# Fitting a nanobody to the helices of a DUF732 protein

How should a binder cover a surface that is partly oily and partly charged? Nonpolar side chains favor burial, while charged ones give up their water reluctantly unless offered a polar partner. The target here, a bacterial DUF732 domain-containing protein, presented both at a mostly helical site, where leucines and aromatic rings lay near aspartates.

Target sequence: MFTMLSVALLPAMSAPPSHADDHAVFSPAPGVVCGHKVCVDKQGISFGLTALYLGDQAQDKLLSEGLVNLTEFTLDNGIFCDTKQQLCYLDRYFDAHGQRSPVSEKYTAMLFG

Starting nanobody: QVQLVESGGALVQPGGSLRLSCAASGFTFSDYLMRWYRQAPGKEREWVAGINDNPSDTSYEDSVKGRFTISRDDARNTVYLQMNSLKPEDTAVYYCAARHVRPSIGVRGVTYWGQGTQVTVSS

Predicted complex (target, then binder):
Amino acid sequence: MFTMLSVALLPAMSAPPSHADDHAVFSPAPGVVCGHKVCVDKQGISFGLTALYLGDQAQDKLLSEGLVNLTEFTLDNGIFCDTKQQLCYLDRYFDAHGQRSPVSEKYTAMLFG
Amino acid sequence: QVQLVESGGALVQPGGSLRLSCAASGFTFSDYLMRWYRQAPGKEREWVAGINDNPSDTSYEDSVKGRFTISRDDARNTVYLQMNSLKPEDTAVYYCAARHVRPSIGVRGVTYWGQGTQVTVSS
């Protein structure tokens, strides 16, 4: 009985939005990226930054999800980041050879420098 | 046992400056997001500024950007609001608030409030 507690790995969303949908994702400060529900930095999902930039209700909702892995996540525009590797990828999917999608240079530079 | 005590509220003329302080006790201050809110008579309480555990992570309500600066001194368990170029519209009771930046077992997303300090901007 495994409970998948990482919400960032669960969504069966359709193809992630293109770069034209960057209004779903914004950067309120250097090194910080926010969607509509969560803010992240180079350390990963941040409850503090989520409260700071998105408000207490957003933090409460994020807390209620019971996430156990804060070091990898999928942004609202479909960009997937792994803070242990310090890389962001164009999406969260693996190809038929088990390889990650191409690196997103924009979001990798934005979060990891 | 959590206490937040605001001070520094005063009557000032338009264009003046004030620095508010909020002394905190009863929790590990460095683990907390600190905020200032204000409430004018007959209005709902509104958020003014916030500062994360990393003091370089700050955020401001649009009407105070460039005029107000939030800062913290973790050694003194104190958060500050430097208010410059004060306007009559800034007249309000100012409240300090604290919320844990990273909840853990036994700590929940609870906001603690101070009692407030009155700022009045008037000729």
């Amino acid at each position: 009985m495994f409970t998948m507690l990482s919400v960032a790995l669960l969504p069966a969303m359709s193809a992630p939005p293109s770069h034209a949908d960057d209004h779903a994702v914004f950067s309120p400060a250097p090194g910080v990226v926010c969607g509509h529900k969560v803010c992240v930095d180079k350390q990963g999902i941040s409850f503090g930054l989520t409260a700071l930039y998105l408000g207490d209700q957003a933090q409460d909702k994020l807390l209620s999800e019971g996430l156990v892995n804060l070091t990898e996540f999928t942004l609202d525009n479909g960009i997937f980041c792994d803070t242990k590797q310090q890389l962001c990828y164009l999406d969260r999917y693996f190809d038929a050879h088990g390889q990650r999608s191409p690196v997103s240079e924009k979001y990798t530079a934005m979060l990891f420098g | 046992q959590v206490q937040l005590v605001e001070s520094g509220g005063a009557l000032v003329q338009p264009g003046g400056s004030l620095r508010l302080s909020c002394a905190a006790s009863g929790f590990t201050f460095s683990d907390y997001l600190m905020r200032w809110y204000r409430q004018a008579p007959g209005k709902e309480r509104e958020w003014v500024a916030g500062i994360n555990d990393n003091p370089s992570d700050t955020s401001y309500e649009d009407s105070v950007k460039g005029r107000f600066t939030i800062s913290r001194d973790d050694a003194r368990n104190t958060v500050y609001l430097q208010m410059n170029s004060l306007k009559p519209e800034d007249t309000a009771v100012y409240y300090c608030a604290a919320r844990h930046v990273r909840p853990s077992i036994g700590v929940r997303g609870v906001t603690y409030w101070g009692q407030g300090t009155q700022v009045t901007v008037s000729s």

Residues are numbered sequentially along each chain, without an antibody numbering scheme. The nanobody met the target through its binding loops, CDR1, CDR2 and CDR3. Every structure and outcome below was computed, and none was confirmed by experiment.

## 1. Pro103 to Ile

Introducing Pro103 to Ile in CDR3 brought a decline in predicted binding relative to the starting design. The proline had rested against the target's Leu63, and the variant could not be placed reliably. Isoleucine is also nonpolar, so proline's shape or its restraint on the backbone may have mattered.

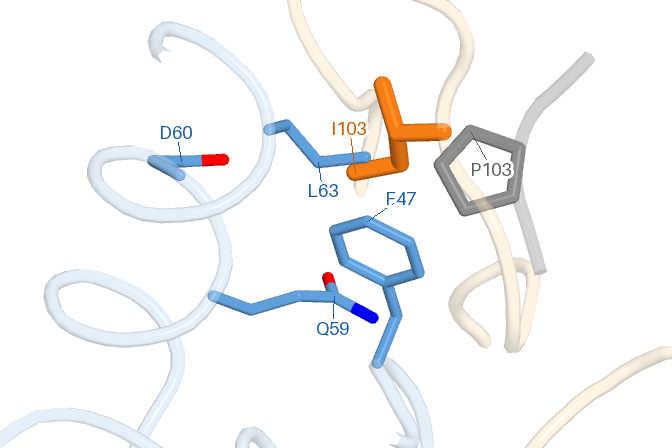
Pro103 to Ile on the earlier pose, with the old side chain gray, the new one orange, and target Phe47, Gln59, Asp60 and Leu63 blue. Each close-up shows one of several predicted models, with close polar atoms joined by dashes; only those that persist from model to model count as bonds in the text.

## 2. Arg35 to Pro and Arg99 to Tyr

When Arg35 to Pro in CDR1 and Arg99 to Tyr in CDR3 were applied, binding was predicted to weaken. Arg35 had hydrogen-bonded to the target's Ala51 backbone and formed a salt bridge with Asp56. Arg99 had paired with target Asp56 and Asp60 and hydrogen-bonded to Gln59. No dependable pose emerged, plausibly because positive charge was withdrawn from an acidic patch.

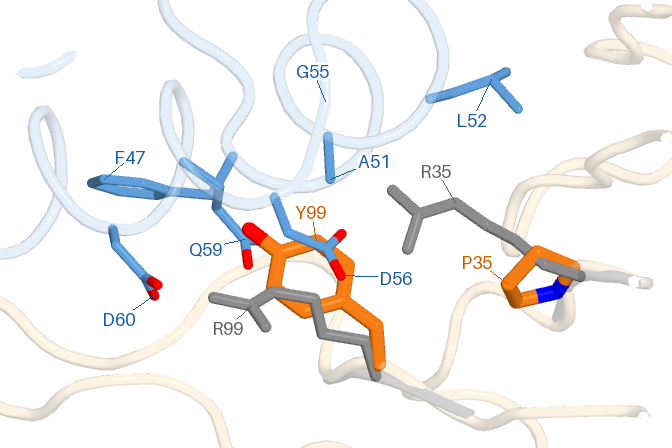
Arg35 to Pro and Arg99 to Tyr on the earlier pose, near target Ala51, Asp56, Gln59 and Asp60.

## 3. Arg99 to Phe and Thr111 to Lys

For predicted binding, Arg99 to Phe with Thr111 to Lys was detrimental. These CDR3 substitutions removed the arginine's salt bridges and the hydroxyl that had bonded to target Asp56, leaving the pose uncertain. A positive charge at position 111 apparently could not make up the loss.

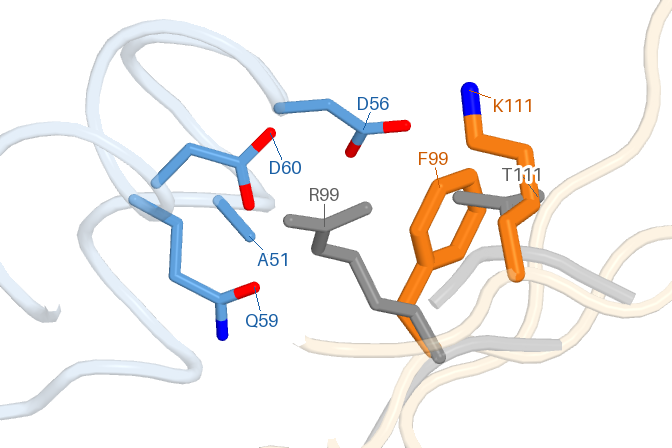
Arg99 to Phe and Thr111 to Lys on the earlier pose, beside target Asp56, Gln59 and Asp60.

## 4. Arg35 to Asn and Ser59 to Asn

Introducing Arg35 to Asn and Ser59 to Asn gave a large improvement in predicted binding, making this the best design so far. In CDR2, Asn59 kept serine's packing against target Leu52 and Tyr53 and added a hydrogen bond to that leucine's backbone. Asn35 gave up the arginine's contacts and made no lasting ones of its own.

The longer reach of the amide at position 59 could explain the gain, but neither substitution was tested alone. Both were carried forward.

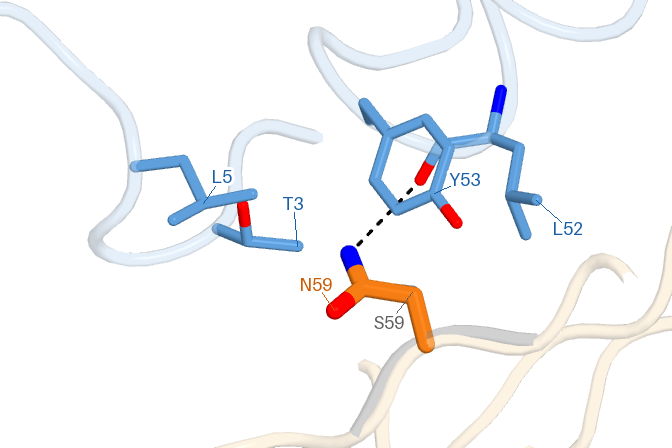
Ser59 to Asn, with the old binder laid onto the new pose, near target Leu52 and Tyr53.

## 5. Ile105 to Val and Arg108 to Trp

With Ile105 to Val and Arg108 to Trp applied in CDR3, modelled binding weakened sharply. Ile105 had lain against target Phe47 and Gly66, while Arg108 had grazed Asp60. One side chain shrank and the other became a bulky, neutral ring, but without a trustworthy pose their effects could not be separated.

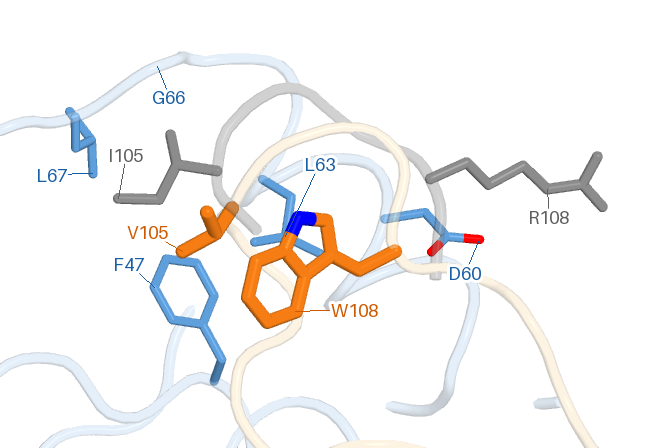
Ile105 to Val and Arg108 to Trp on the earlier pose, near target Phe47, Asp60, Leu63 and Gly66.

## 6. Asn59 to Val

As far as predicted binding went, Asn59 to Val was highly detrimental. Valine's side chain cannot reproduce the hydrogen bond to the target's Leu52 backbone, and the variant found no convincing placement. Even beside target Leu52 and Tyr53, this position seemed to favor a polar group.

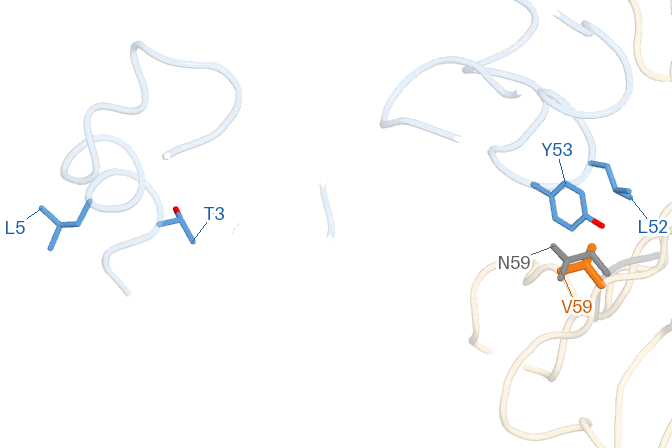
Asn59 to Val beside target Thr3, Leu5, Leu52 and Tyr53.

## 7. Asn59 to Ile and Ile105 to Phe

Introducing Asn59 to Ile and Ile105 to Phe produced a steep decline in predicted binding. The amide that had bonded to target Leu52 was gone again, and a larger ring replaced the side chain touching target Phe47 and Gly66. The pose was unreliable. Losing the amide may have been enough, though phenylalanine could have contributed.

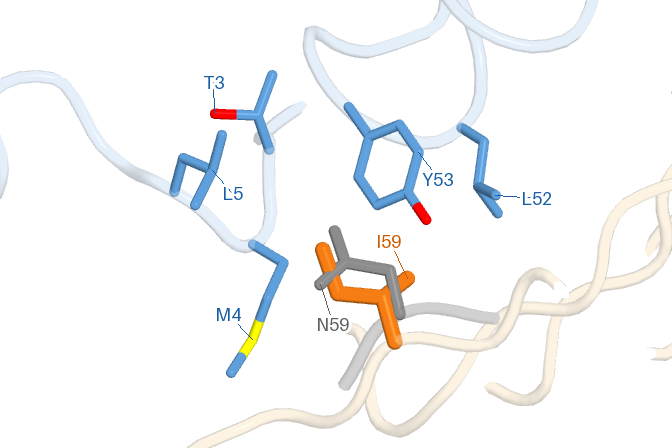
Asn59 to Ile beside target Thr3, Met4, Leu5, Leu52 and Tyr53.

## 8. Leu33 to Val and Pro103 to Gly

When Leu33 to Val and Pro103 to Gly were applied, binding was expected to weaken greatly. In the best design so far, Leu33 of CDR1 covered target Ala51 and Leu52, and Pro103 sat against target Gln59 and Leu63. Both substitutions removed nonpolar surface, and glycine also loosens a backbone. Either effect might explain why no clear pose emerged.

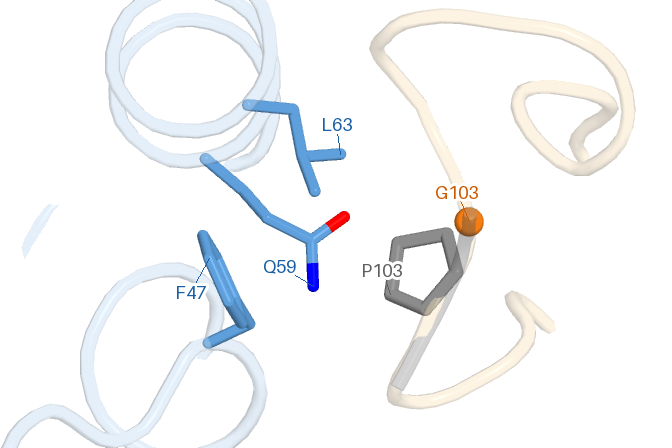
Pro103 to Gly on the earlier pose, facing target Phe47, Gln59 and Leu63.

## 9. Pro103 to Asn

For modelled binding, Pro103 to Asn was strongly detrimental. A polar amide replaced the ring that had fitted against target Gln59 and Leu63, and the placement became doubtful. Since nonpolar isoleucine had also lost ground, proline's compact, rigid shape was probably what suited this spot.

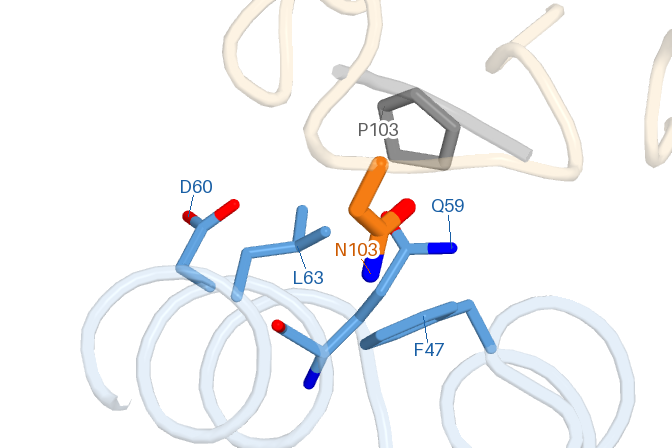
Pro103 to Asn on the earlier pose, near target Phe47, Gln59, Asp60 and Leu63.

## 10. Asn52 to Leu and Ser56 to Thr

Introducing Asn52 to Leu and Ser56 to Thr in CDR2 improved predicted binding. The binder's Asn52 had touched only target Gly48, whereas leucine also reached the target's Leu49 and Leu52. Binder position 56 made no consistent contact before or after, so added nonpolar burial was the likelier cause, although it was not isolated.

Elsewhere, framework Tyr37 gained a hydrogen bond to target Asp56, while binder Asp57 and Val101 lost their packing against target Leu49 and Gly48, respectively. Both substitutions entered the best design so far.

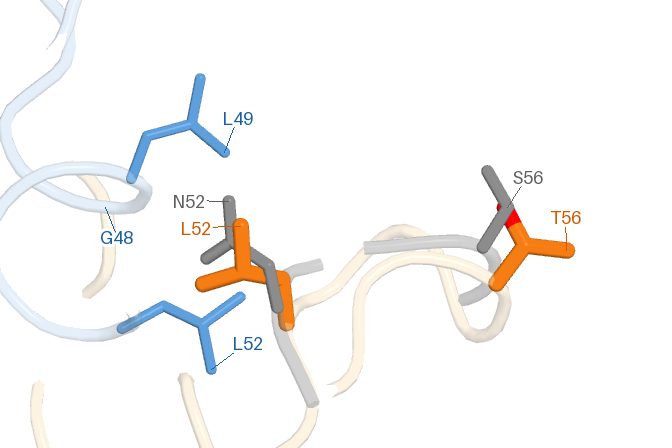
Asn52 to Leu and Ser56 to Thr, shown with target Gly48, Leu49 and Leu52.

## 11. Arg99 to Asn and Val101 to Thr

Once Arg99 to Asn and Val101 to Thr were applied, computed binding weakened severely. Short, neutral asparagine could not replace the salt bridges to target Asp56 and Asp60. Val101 had made a backbone-to-backbone hydrogen bond with target Gly48, which threonine could in principle retain. That made position 99 the stronger suspect, though there was no firm pose to check.

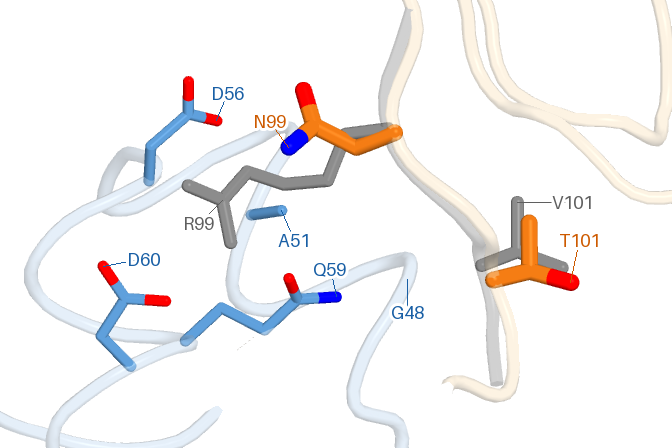
Arg99 to Asn and Val101 to Thr on the earlier pose, near target Gly48, Asp56, Gln59 and Asp60.

## 12. Arg99 to Tyr

On its own, Arg99 to Tyr was very damaging to predicted binding. Arginine had lain along target Asp56 while engaging that residue, Gln59 and Asp60 with its charged tip. The variant had no credible pose, suggesting that tyrosine's bulk and hydroxyl were poor substitutes for a flexible, positive side chain.

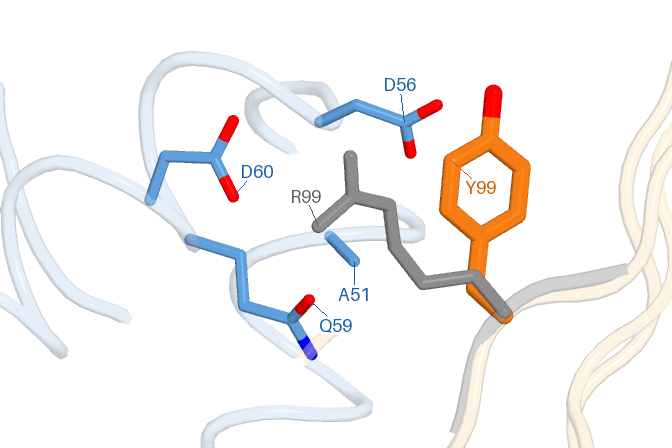
Arg99 to Tyr on the earlier pose, facing target Ala51, Asp56, Gln59 and Asp60.

## 13. Arg99 to Asp

Introducing Arg99 to Asp led to a large drop in predicted binding. It put a negative charge where arginine had paired with target Asp56 and Asp60, probably turning attraction into repulsion. The complex could not be modelled with confidence.

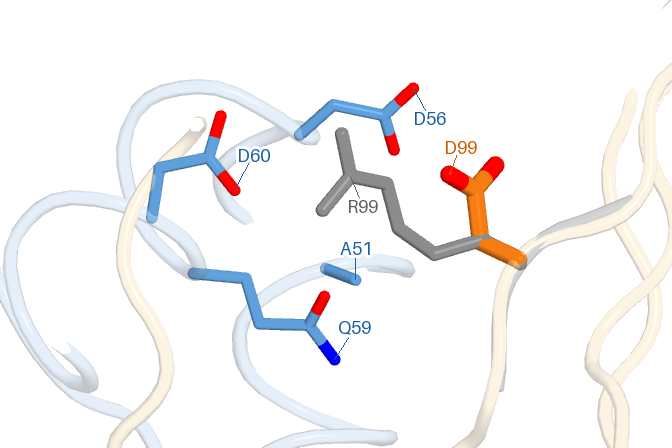
Arg99 to Asp on the earlier pose, beside target Asp56, Gln59 and Asp60.

## 14. Asp57 to Leu

When Asp57 to Leu was applied in CDR2, binding was predicted to strengthen. Aspartate had brushed target Leu49 and Leu52, and leucine extended these light contacts to Ala29 and Tyr53. Removing a charge from such nonpolar surroundings may have mattered more than tight packing.

Binder Val101 also settled back against target Gly48, while Arg108 lost a salt bridge to target Asp60. This became the best design so far.

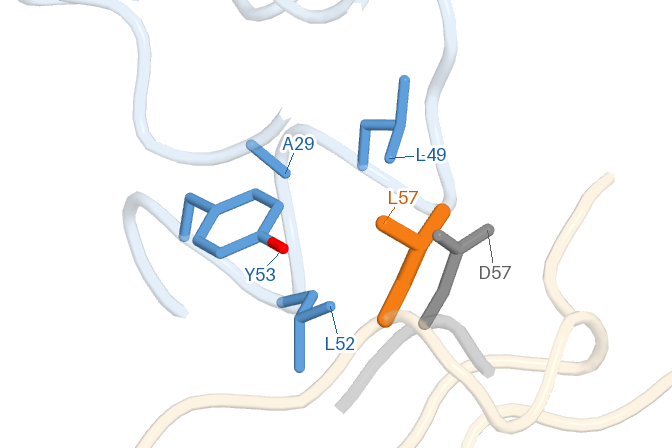
Asp57 to Leu among target Ala29, Leu49, Leu52 and Tyr53.

## 15. Ile105 to Met

As far as predicted binding went, Ile105 to Met was about neutral. Isoleucine had leaned on target Phe47 and Gly66, whereas methionine held no stable contact, so that packing apparently contributed little. Isoleucine was retained.

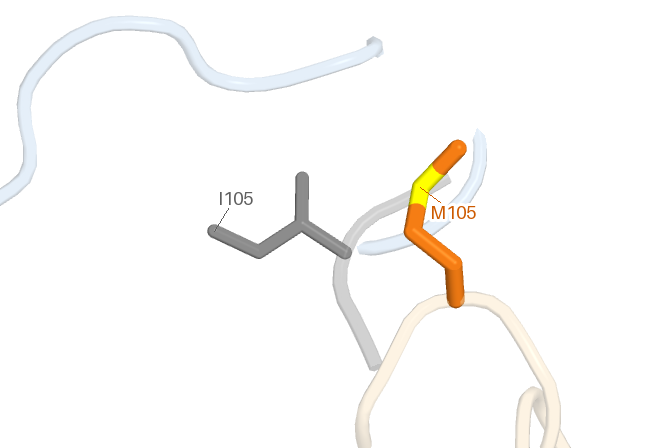
Ile105 to Met, with the old binder laid onto the new pose and no target residue near enough to draw.

## 16. Arg108 to Ala

Introducing Arg108 to Ala gave no real shift in predicted binding. Arginine had rested against target Asp60, by now without a salt bridge, and alanine touched target Leu63 instead. Merely lying near an acid did not seem to make an arginine important. The substitution was not carried forward.

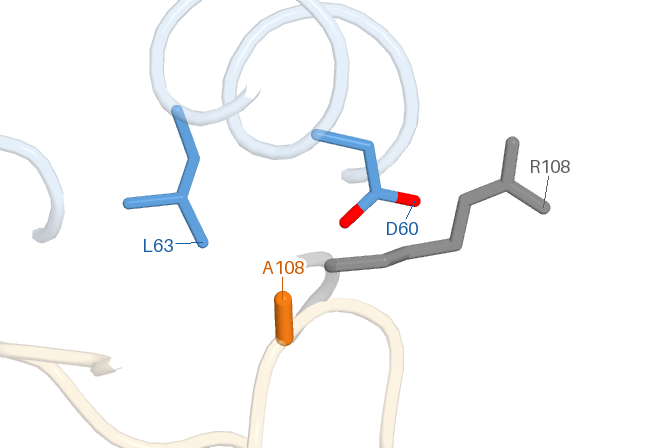
Arg108 to Ala beside target Asp60 and Leu63.

## 17. Arg99 to Asn

When Arg99 to Asn was applied alone, modelled binding weakened greatly. Asparagine only skimmed target Asp56 and Gln59, and the salt bridges disappeared. The losses spread along CDR3: His100 lost its backbone hydrogen bond to target Gln59, Pro103 its packing against that residue, and Val101 its packing against target Gly48. Arg99 therefore appeared to help seat the surrounding loop.

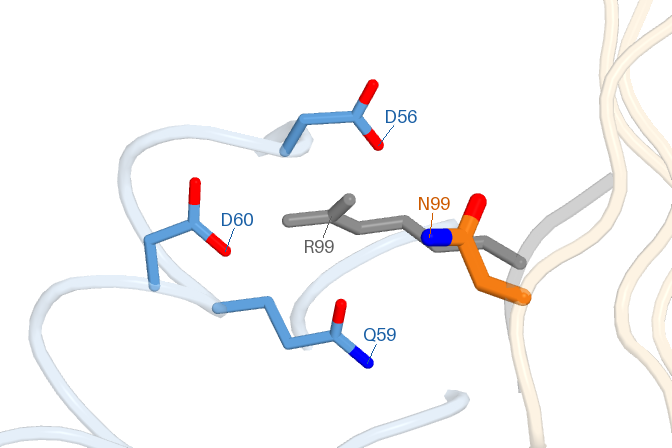
Arg99 to Asn facing target Asp56, Gln59 and Asp60.

## 18. Ile105 to Val

For predicted binding, Ile105 to Val was essentially neutral, and isoleucine stayed. Like methionine, valine let go of target Phe47 and Gly66 at little cost. This pointed toward Arg108 to Trp as the problem in design 5, although that design had a different CDR2 and may have depended more on Ile105.

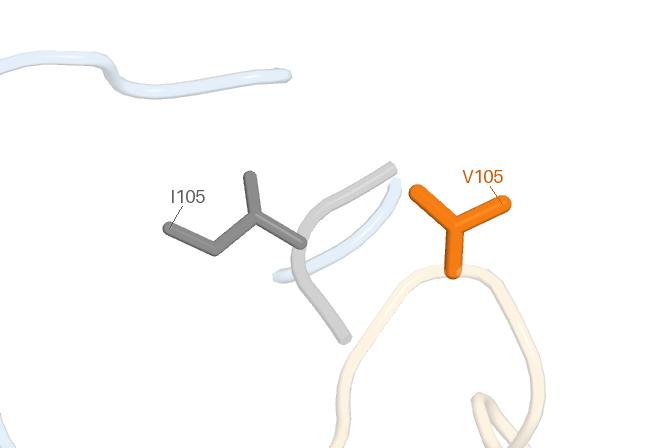
Ile105 to Val, with the old binder laid onto the new pose and no target residue within drawing range.

## What this target wants from a binder

Design 14 was the best overall, with a confidently modelled interface and far better predicted binding than the start. It carried Arg35 to Asn, Asn52 to Leu, Ser56 to Thr, Asp57 to Leu and Ser59 to Asn.

Final nanobody: QVQLVESGGALVQPGGSLRLSCAASGFTFSDYLMNWYRQAPGKEREWVAGILDNPTLTNYEDSVKGRFTISRDDARNTVYLQMNSLKPEDTAVYYCAARHVRPSIGVRGVTYWGQGTQVTVSS

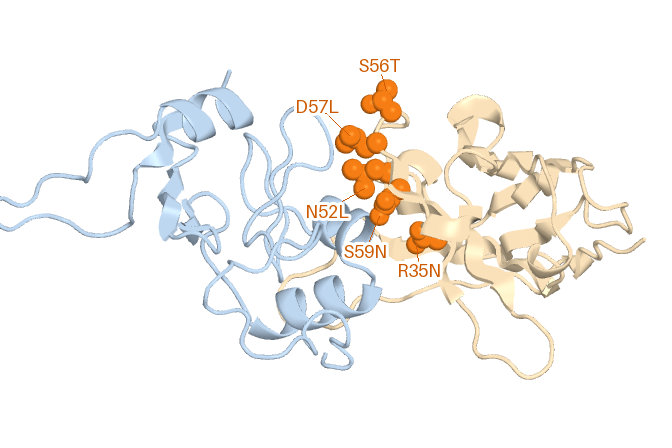
The final complex, with the target pale blue, the binder pale orange, and side chains that differ from the start as orange spheres.

At the acidic patch, the predictions favored arginine at binder position 99, long enough to engage target Asp56, Gln59 and Asp60 together. Nearby, they favored proline at 103, fitted against target Phe47, Gln59 and Leu63. Backbone hydrogen bonds from binder His100, Val101 and Gly106 also tied CDR3 to the target.

Around target Leu49, Leu52 and Tyr53, the favored designs had leucines at binder positions 33, 52 and 57, though only 57 was tested alone. They also had asparagine at 59, a reminder that a nonpolar patch can still offer a backbone hydrogen bond.

Binder positions 105 and 108 were more forgiving, accepting methionine or valine at the former and alanine at the latter, although designs with aromatic rings there fared badly alongside other substitutions. Most clearly, the predictions argued against neutral or acidic replacements for Arg99, branched nonpolar side chains at 59, and giving up the proline at 103.